The target is a bacterial protein containing a DUF2442 domain. Its binding site spans several strands and the helices beside them, mixing acidic side chains with aromatic and aliphatic ones. The binder was an antibody Fv, made of heavy and light variable domains.

Target sequence: MIQGKSVEINENYLQIEVMDGRIISIPLSWYTPLVLASSEQREQFRFIARNTMIEWEDLDLHLDIEEMFRVNLEQAA

Starting design: VH: QVQLVQSGAEVKKPGASVKVSCKASGYTFTDHSIHWVRQAPGQGLEWMGRIIIKTNTIKYAPRLQDRVTMTRDTSTSTVYMELSSLRSEDTAVYYCARDEDLGMDYWGQGTTVTVSS VL: DVVMTQSPLSLPVTLGQPASISCKSSQSLYRPGITKNLNWFQQRPGQSPRRLIYWISTRASGVPDRFSGSGSGTDFTLKISRVEAEDVGVYYCMQSLYSPRTFGQGTRLEIK

The two are predicted to dock like this:
């Protein structure tokens, strides 16, 4: 079980720190709702499901943190 | 046991407005968003928008955002969809549906709205 | 808007035979962490749609195991292993990753 600790969003990346100390950095462009969101909307998130998921309810966006470590580049292309 | 019960059929003239209600029961009303979807005669499904009941936060389909208003009344567990400036192409069955797991798990029975001169 | 394209639009099937319905999206529905943005609905004649499959392959409660969903990226499939008379109706896919949510145009399944 991979649990989130913090979320940071900059111009180019979504960064998630997990409780075991790892940080994953993913291009923000992969998440169109976050790209189009205001800075206020980007900050309106919470960890749910025992911190295994991140929810931006206003953006209809749920991210499964463990699945973010399971990148399938064939499908992403 | 989850039920979404909608108001009855409406016949309207072009330029009028219609307000359709959807009463929810069998679950905690504030725990689920509600979607509105319409279906013109012989056609497929068109998403109109969704309302987050807990926060009263609404997202409308861009094609309709100038004419559609969604509201809710938590005291009666009811959502409303109002469509203004009706045209003949707005003739459709209008459905409410409960959001669950990024889908729509329970649907209302539908409300037929007919726009004719 | 993301366009969802179903094929075939009309699907006559002999009772007891398999059926397969394709749904293709104009943009990939895969992003790391965003799992399974594809839903299937069944609309029997004269009825409201009902949820059949969510998260690409998860059957909704009460849906028989002869229904299965699969796919990834842009290509998704609904399969019925043995068609029964009660399966007559129109089937829609829907994507929920991009706003607005969009449905396929529908596939009419009929018994021949």
């Amino acid at each position: 079980m991979i649990q989130g600790k913090s979320v940071e969003i900059n111009e180019n990346y979504l960064q998630i720190e997990v409780m075991d100390g790892r940080i994953i950095s993913i291009p923000l462009s992969w998440y169109t709702p976050l790209v189009l969101a205001s800075s206020e909307q980007r900050e309106q998130f919470r960890f749910i499901a025992r911190n295994t998921m991140i929810e931006w309810e206003d953006l209809d966006l749920h991210l499964d943190i463990e699945e973010m470590f399971r990148v399938n580049l064939e499908q992403a292309a | 046991q989850v039920q979404l019960v909608q108001s009855g059929a409406e016949v309207k003239k072009p330029g009028a407005s219609v307000k359709v209600s959807c009463k929810a029961s069998g679950y905690t009303f504030t725990d689920h968003s509600i979607h509105w979807v319409r279906q013109a005669p012989g056609q497929g499904l068109e998403w109109m928008g969704r309302i987050i009941i807990k926060t009263n936060t609404i997202k409308y389909a861009p094609r309709l955002q100038d004419r559609v208003t969604m509201t809710r009344d938590t005291s009666t567990s009811t959502v409303y969809m109002e469509l203004s400036s009706l045209r003949s192409e707005d003739t459709a069955v209008y459905y409410c549906a409960r959001d669950e797991d990024l889908g729509m798990d329970y649907w209302g029975q539908g409300t037929t709205v007919t726009v004719s001169s | 808007d993301v366009v969802m394209t179903q094929s075939p639009l009309s699907l006559p099937v002999t009772l007891g035979q398999p059926a397969s319905i394709s749904c293709k999206s104009s943009q990939s529905l895969y992003r790391p962490g965003i799992t399974k943005n594809l839903n299937w609905f069944q609309q029997r004649p004269g009825q409201s749609p009902r949820r059949l499959i969510y998260w690409i392959s998860t059957r909704a409660s009460g849906v028989p195991d002869r229904f299965s969903g699969s796919g990834s990226g842009t290509d998704f499939t609904l399969k019925i292993s043995r068609v029964e008379a009660e399966d007559v109706g129109v089937y829609y896919c829907m994507q929920s990753l991009y706003s607005p949510r969009t449905f396929g145009q529908g596939t009419r399944l009929e018994i021949k």

All structures and binding outcomes here are computed estimates, and none has been measured. Each mutant was built on, and compared with, the best design so far, called the template. Binder residues are labelled heavy or light, and unlabelled residues belong to the target. Numbering runs sequentially along each chain.

The predicted affinity of the light Tyr30→Ser + light Gly33→Ile mutant was about the same as the starting design's. The serine gave up the tyrosine's packing against target Gln75 and Ala76, while the isoleucine kept the glycine's backbone hydrogen bond with Asp64 and reached Trp30, Leu63, Glu67 and Met68. The pose shifted, and light Pro32 lost its hold on Trp30, Tyr31 and Val71. Gains and losses may have cancelled, and the starting design remained the template.

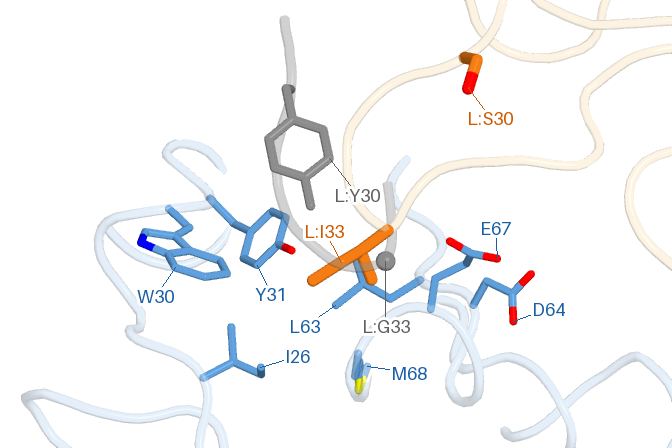
Light Tyr30→Ser + light Gly33→Ile, with old side chains in gray, new ones in orange and target residues, including Trp30, Leu63, Glu67 and Met68, in blue. Dashes in these pictures mark polar contacts in a single prediction; a bond that most other predictions lack is treated as absent in the text.

Relative to the template, heavy Ile52→Lys + light Ile34→Val was predicted to bind worse. Heavy Ile52 had rested against target Glu57 and Asp58, and light Ile34 against Tyr31, Leu61 and Leu63. The mutant could not be placed reliably on the target, so its contacts offer no explanation. Both swaps were dropped.

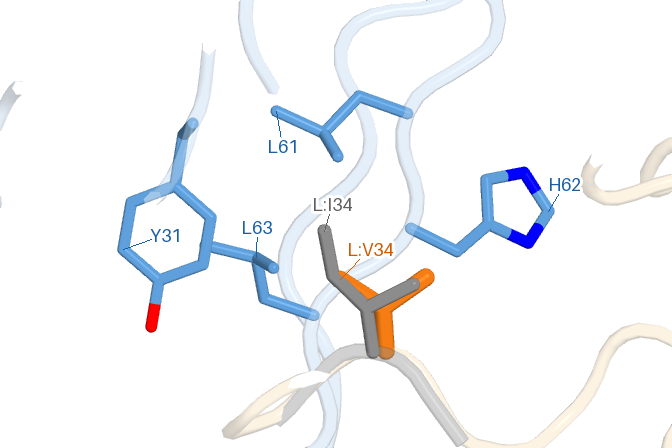
Light Ile34→Val beside target Tyr31, Leu61, His62 and Leu63.

The effect of heavy Ile52→Val + heavy Thr57→Val was to improve modelled target engagement. Heavy Val52 kept only the Glu57 contact, while heavy Val57 settled against Asp58, which the threonine had merely grazed. Nearby, heavy Arg50 gained a hydrogen bond to the Glu57 backbone and heavy Thr55 one to Asp58, although heavy Lys59 lost its salt bridge with Asp60. The valines may together have seated the CDR-H2 loop better, and this mutant became the template.

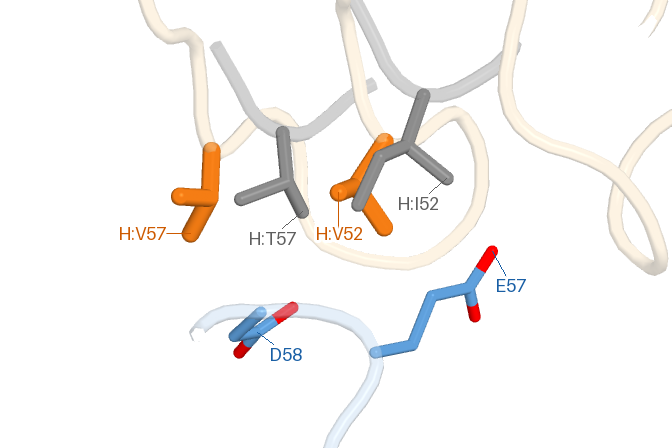
Heavy Ile52→Val + heavy Thr57→Val beside target Glu57 and Asp58.

Per the model, heavy Thr55→Val + light Arg31→Tyr probably left recognition of the target intact. Lacking a hydroxyl, heavy Val55 lost the hydrogen bond to Asp58. Light Tyr31 preserved the arginine's hydrogen bond to the Trp30 backbone and its contact with target Tyr31, and added packing against Trp30. The trade appeared even, and the template stayed.

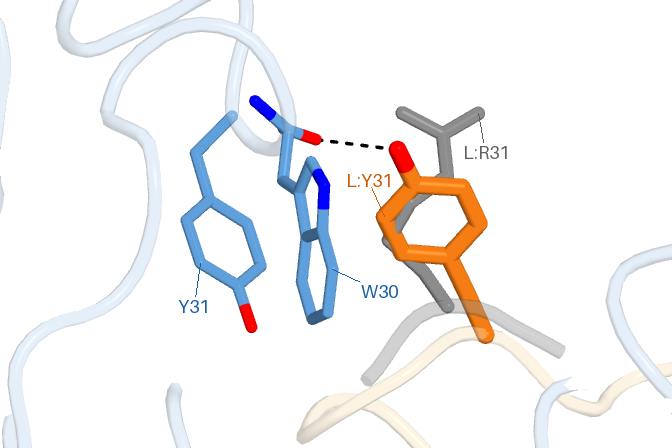
Light Arg31→Tyr with target Trp30 and Tyr31.

Heavy Asp99→Gly + heavy Leu102→Thr likely left complex formation unaffected, according to the prediction. The glycine removed a negative charge close to target Asp60, and the threonine lay against His62 as the leucine had. Heavy Lys59 also regained its salt bridge with Asp60. These seemingly helpful changes in charge brought no net benefit, and the pair was not kept.

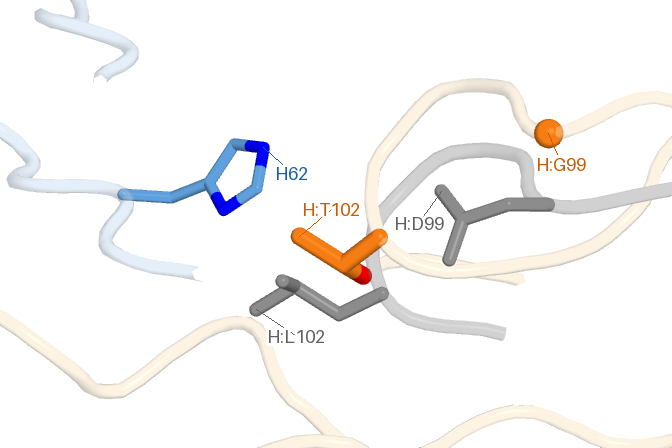
Heavy Asp99→Gly + heavy Leu102→Thr with target His62.

The binder bearing light Tyr30→Asn + light Arg101→Gly was predicted to engage the target far less tightly than the template. Light Tyr30 had hydrogen-bonded to the Asn72 backbone and lain along Gln75 and Ala76, while light Arg101 had formed a salt bridge with Asp60. No trustworthy pose emerged, and the mutant was discarded. Glycine cannot make that salt bridge, a plausible cause, though this pair did not isolate it.

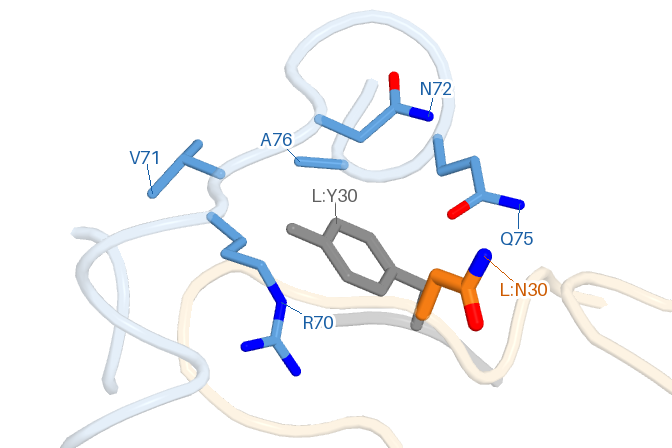
Light Tyr30→Asn, overlaid on the template's pose, near target Asn72, Gln75 and Ala76.

The heavy Asp99→Gln + heavy Leu102→Gly mutant's computed affinity was roughly maintained. The neutral glutamine only brushed target Glu55, Asp60 and His62, and the glycine surrendered most of the leucine's contact with His62. Relief of charge repulsion near Asp60 may have been offset by a looser loop. Neither swap was adopted here.

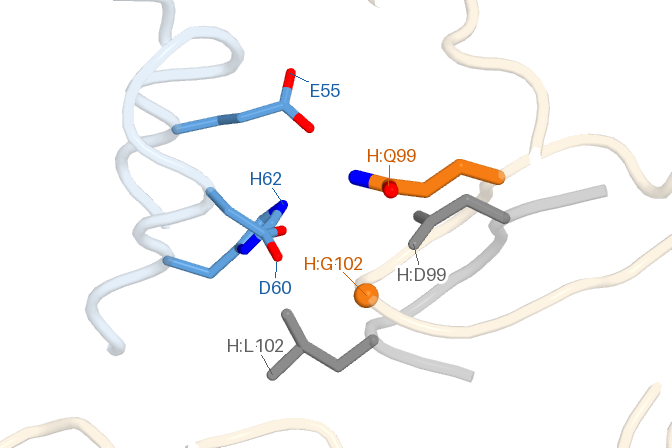
Heavy Asp99→Gln + heavy Leu102→Gly near target Glu55, Asp60 and His62.

Compared with the template, light Gly33→Asp was expected to bind far worse. The aspartate retained the backbone bond with Asp64, hydrogen-bonded to target Tyr31 and pressed against Glu67, Met68 and Val71, while light Pro32 lost its backbone hydrogen bond to Tyr31. Isoleucine had been tolerated here in a paired swap, so charge is a likelier culprit than size alone: a carboxylate now sat beside a glutamate and hydrophobic side chains. The swap was rejected.

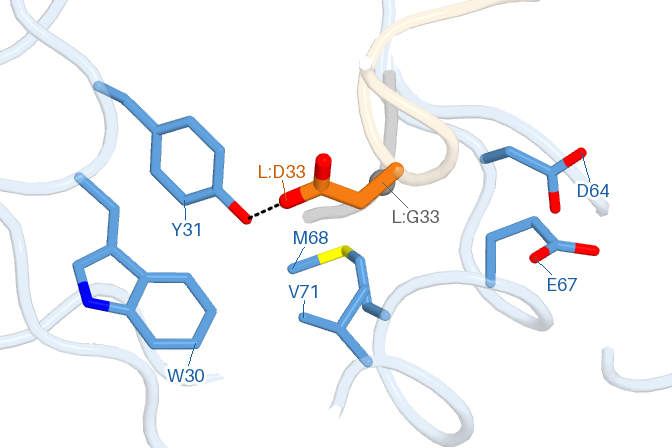
Light Gly33→Asp among target Tyr31, Asp64, Glu67, Met68 and Val71.

With heavy Thr55→Arg + light Gly33→Arg, modelled engagement was comparable to the template's. Heavy Arg55 replaced a hydrogen bond to Asp58 with a salt bridge, and light Arg33 lay against Trp30, Glu67 and Met68 while keeping the backbone bond with Asp64. As with isoleucine at light 33, the pose shifted and light Pro32 left Val71, suggesting that making room for a bulky residue has a cost. The template was unchanged.

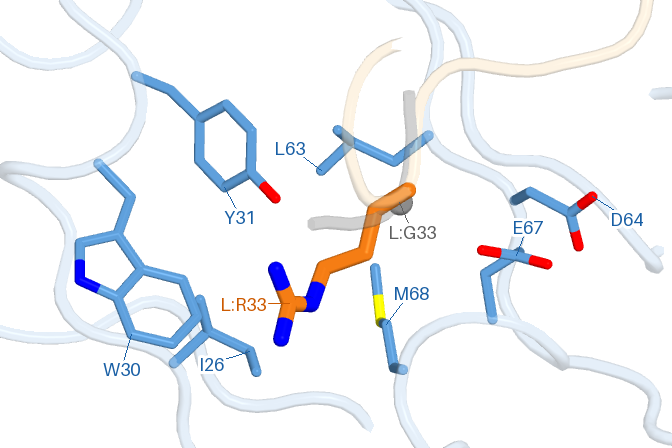
Light Gly33→Arg among target Trp30, Asp64, Glu67 and Met68.

In the model, light Tyr30→Arg + light Ile34→Val probably impaired recognition. The arginine exchanged the tyrosine's contacts with Asn72, Gln75 and Ala76 for a salt bridge with Glu67 and packing against Glu74. The valine, one carbon smaller than isoleucine, scarcely reached target Tyr31 and Leu63. That thinner hydrophobic contact may have mattered, though either swap could have contributed, and both were set aside.

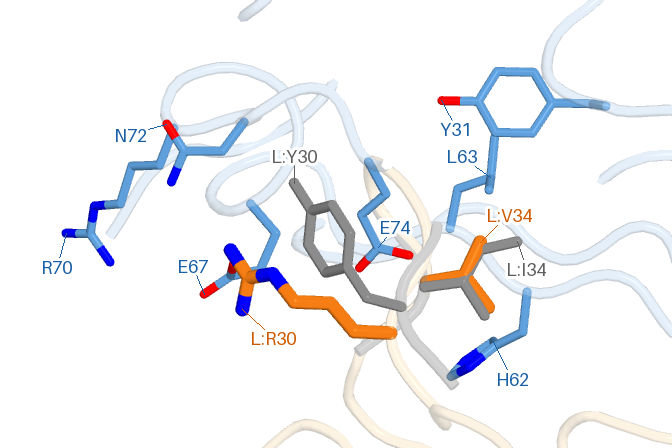
Light Tyr30→Arg + light Ile34→Val with target Tyr31, Leu63, Glu67, Asn72 and Glu74.

Heavy Gly103→Ser was predicted to leave complex formation essentially unaffected. Neither residue made a lasting contact with the target. The neighboring heavy Leu102 picked up some packing against Asp60, to no evident advantage, so the template kept its glycine.

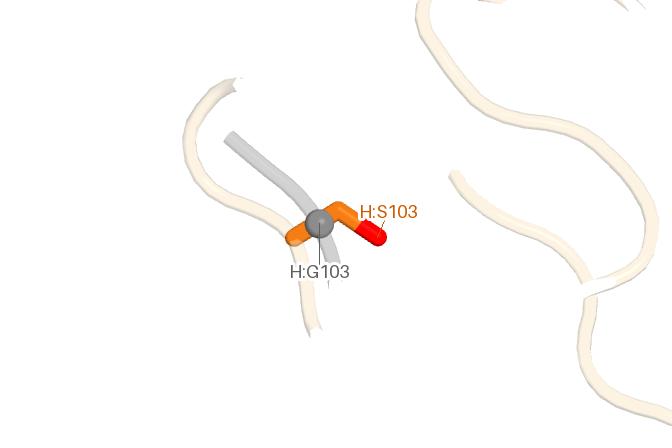
Heavy Gly103→Ser, with no target residue close enough to be drawn.

The binder carrying light Arg101→Tyr engaged the target far less tightly than the template in the prediction. Tyrosine still reached Asp60, but offered a neutral hydrogen bond in place of a salt bridge. Because this swap came alone, it points to positive charge as what this position needs. The arginine stayed.

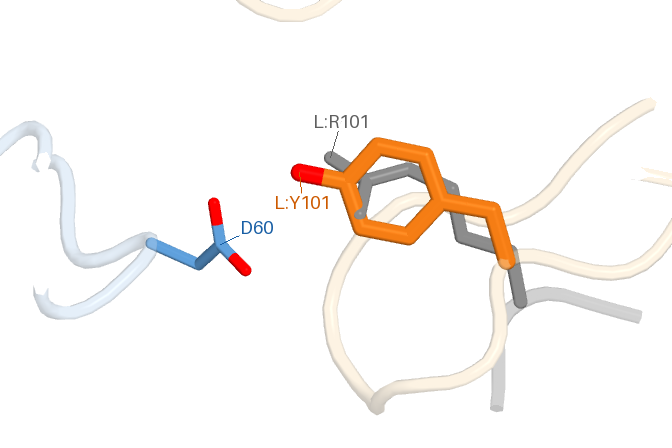
Light Arg101→Tyr with target Asp60.

The heavy Leu102→Thr mutant's predicted affinity increased. The threonine itself made no steady contact, whereas leucine had leaned on His62. Around it, light Thr35 gained a backbone hydrogen bond with His62 and heavy Asp101 met Ile48, although that aspartate also approached the like-charged Glu55 and light Lys36 lost a salt bridge with Asp64. The benefit seems indirect and dependent on context, since the same swap had brought no gain alongside heavy Asp99→Gly. This mutant became the template.

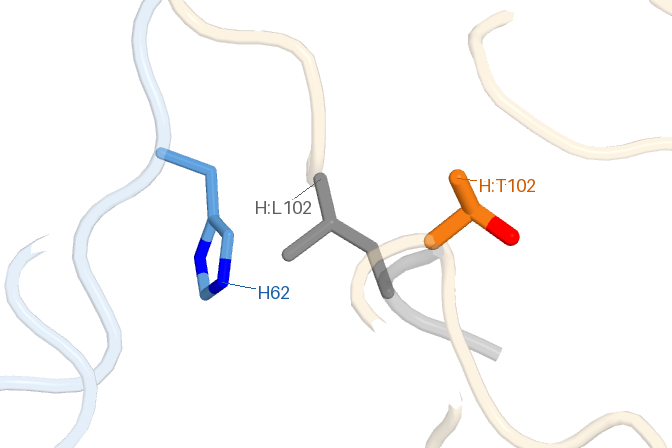
Heavy Leu102→Thr with target His62.

Relative to this new template, heavy Gly103→Ser was predicted to bind worse. The serine again had no stable target contact, but heavy Asp101 left Ile48, light Tyr30 left Asn72, and heavy Thr102 moved against His62. A previously neutral swap had become costly, perhaps because the altered CDR-H3 loop relied on glycine's flexibility. It was not retained.

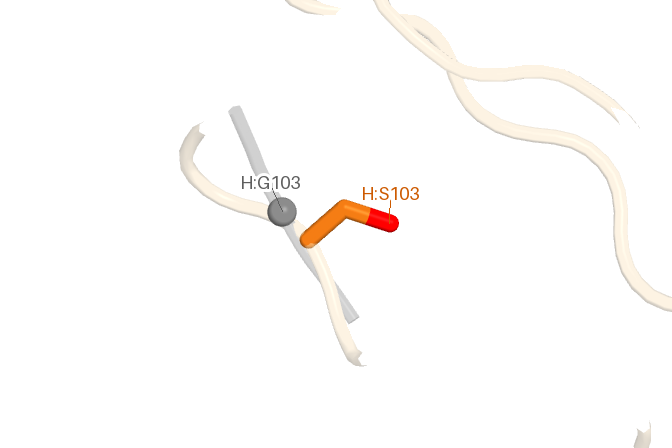
Heavy Gly103→Ser, with no target residue within drawing distance.

The effect of heavy Arg50→Asp + light Arg101→His was a large reduction in computed engagement. Both arginines had formed salt bridges with target Asp60, and heavy Arg50 had also bonded to the Glu57 backbone. Now the aspartate set a negative charge beside Asp60, and the histidine hardly reached it. Attraction had apparently turned into repulsion, though each swap's share is unknown. The template kept both arginines.

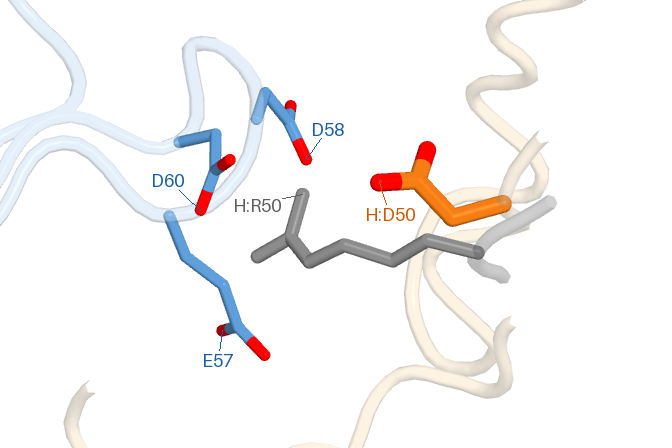
Heavy Arg50→Asp near target Glu57, Asp58 and Asp60.

Per the model, light Ile34→Ala probably weakened recognition. Alanine lost the isoleucine's packing against target Tyr31 and only skimmed His62 and Leu63, and the adjacent light Thr35 lost its backbone-to-backbone bond with His62. Consistent with both valine-containing mutants, this suggests that the position needs enough hydrophobic bulk to span the patch. The isoleucine was kept.

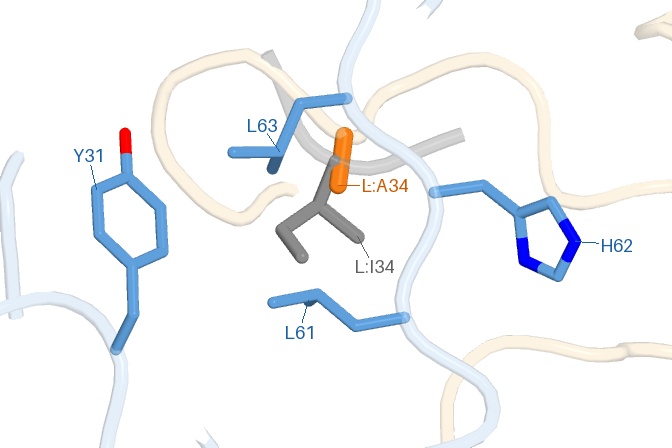
Light Ile34→Ala beside target Tyr31, Leu61, His62 and Leu63.

Heavy Asp99→Gln + light Thr35→Ala likely favored complex formation, by the model's estimate. The glutamine removed the like charge near Asp60 while touching the target only lightly. The alanine gave up the threonine's side-chain hydrogen bond and its Asp64 contact, but kept the backbone bond with His62 and nestled against Met53 and His62. Heavy Asp101 moved away from Glu55 and Ile48 and formed a backbone hydrogen bond to His62. Less repulsion and a closer backbone fit may explain the gain, though neither swap was tested alone. Both were carried forward.

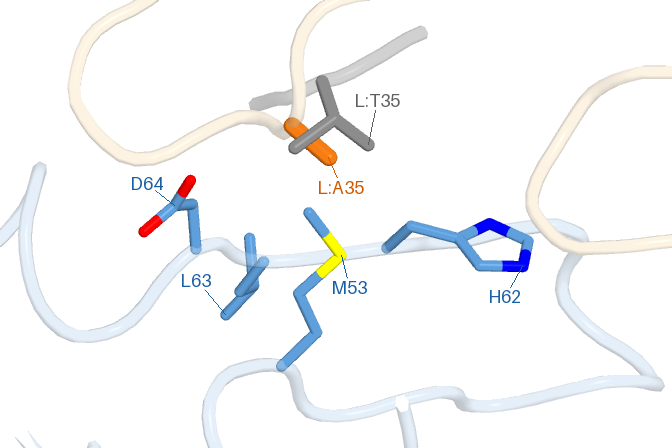
Light Thr35→Ala with target Met53, His62, Leu63 and Asp64.

That mutant was the best design overall, predicted to bind far better than the start. It combined heavy Ile52→Val + heavy Thr57→Val + heavy Asp99→Gln + heavy Leu102→Thr + light Thr35→Ala.

Final design: VH: QVQLVQSGAEVKKPGASVKVSCKASGYTFTDHSIHWVRQAPGQGLEWMGRIVIKTNVIKYAPRLQDRVTMTRDTSTSTVYMELSSLRSEDTAVYYCARQEDTGMDYWGQGTTVTVSS VL: DVVMTQSPLSLPVTLGQPASISCKSSQSLYRPGIAKNLNWFQQRPGQSPRRLIYWISTRASGVPDRFSGSGSGTDFTLKISRVEAEDVGVYYCMQSLYSPRTFGQGTRLEIK

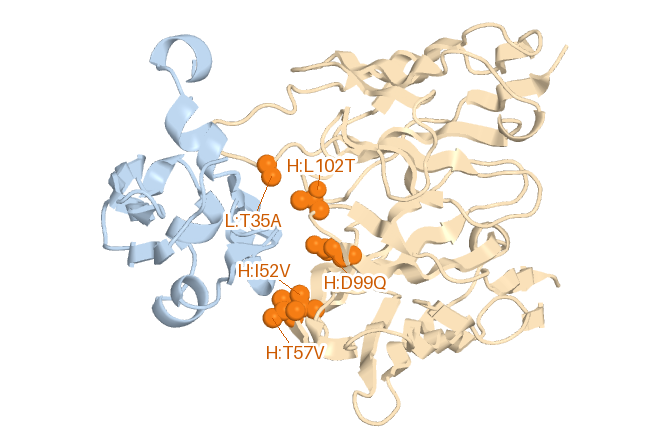
The whole final complex, with the target in pale blue, the binder in pale orange and side chains that differ from the start as orange spheres.

Against this target, the predictions favor positive charge around Asp60, supplied by heavy Arg50 and light Arg101, and a full-sized hydrophobic side chain, light Ile34, against target Tyr31 and Leu63. Light Pro32 extends that packing to Trp30 and Val71, while the backbones of light Gly33 and light Ala35 pair with Asp64 and His62. Around these anchors, the predictions favor uncharged, mostly compact residues: valines together at heavy 52 and 57 against Glu57 and Asp58, threonine at heavy 102 with glycine at heavy 103, and glutamine at heavy 99 combined with alanine at light 35. They argue against replacing the anchoring arginines, shrinking light Ile34 or placing an acid at light 33, even when it adds contacts.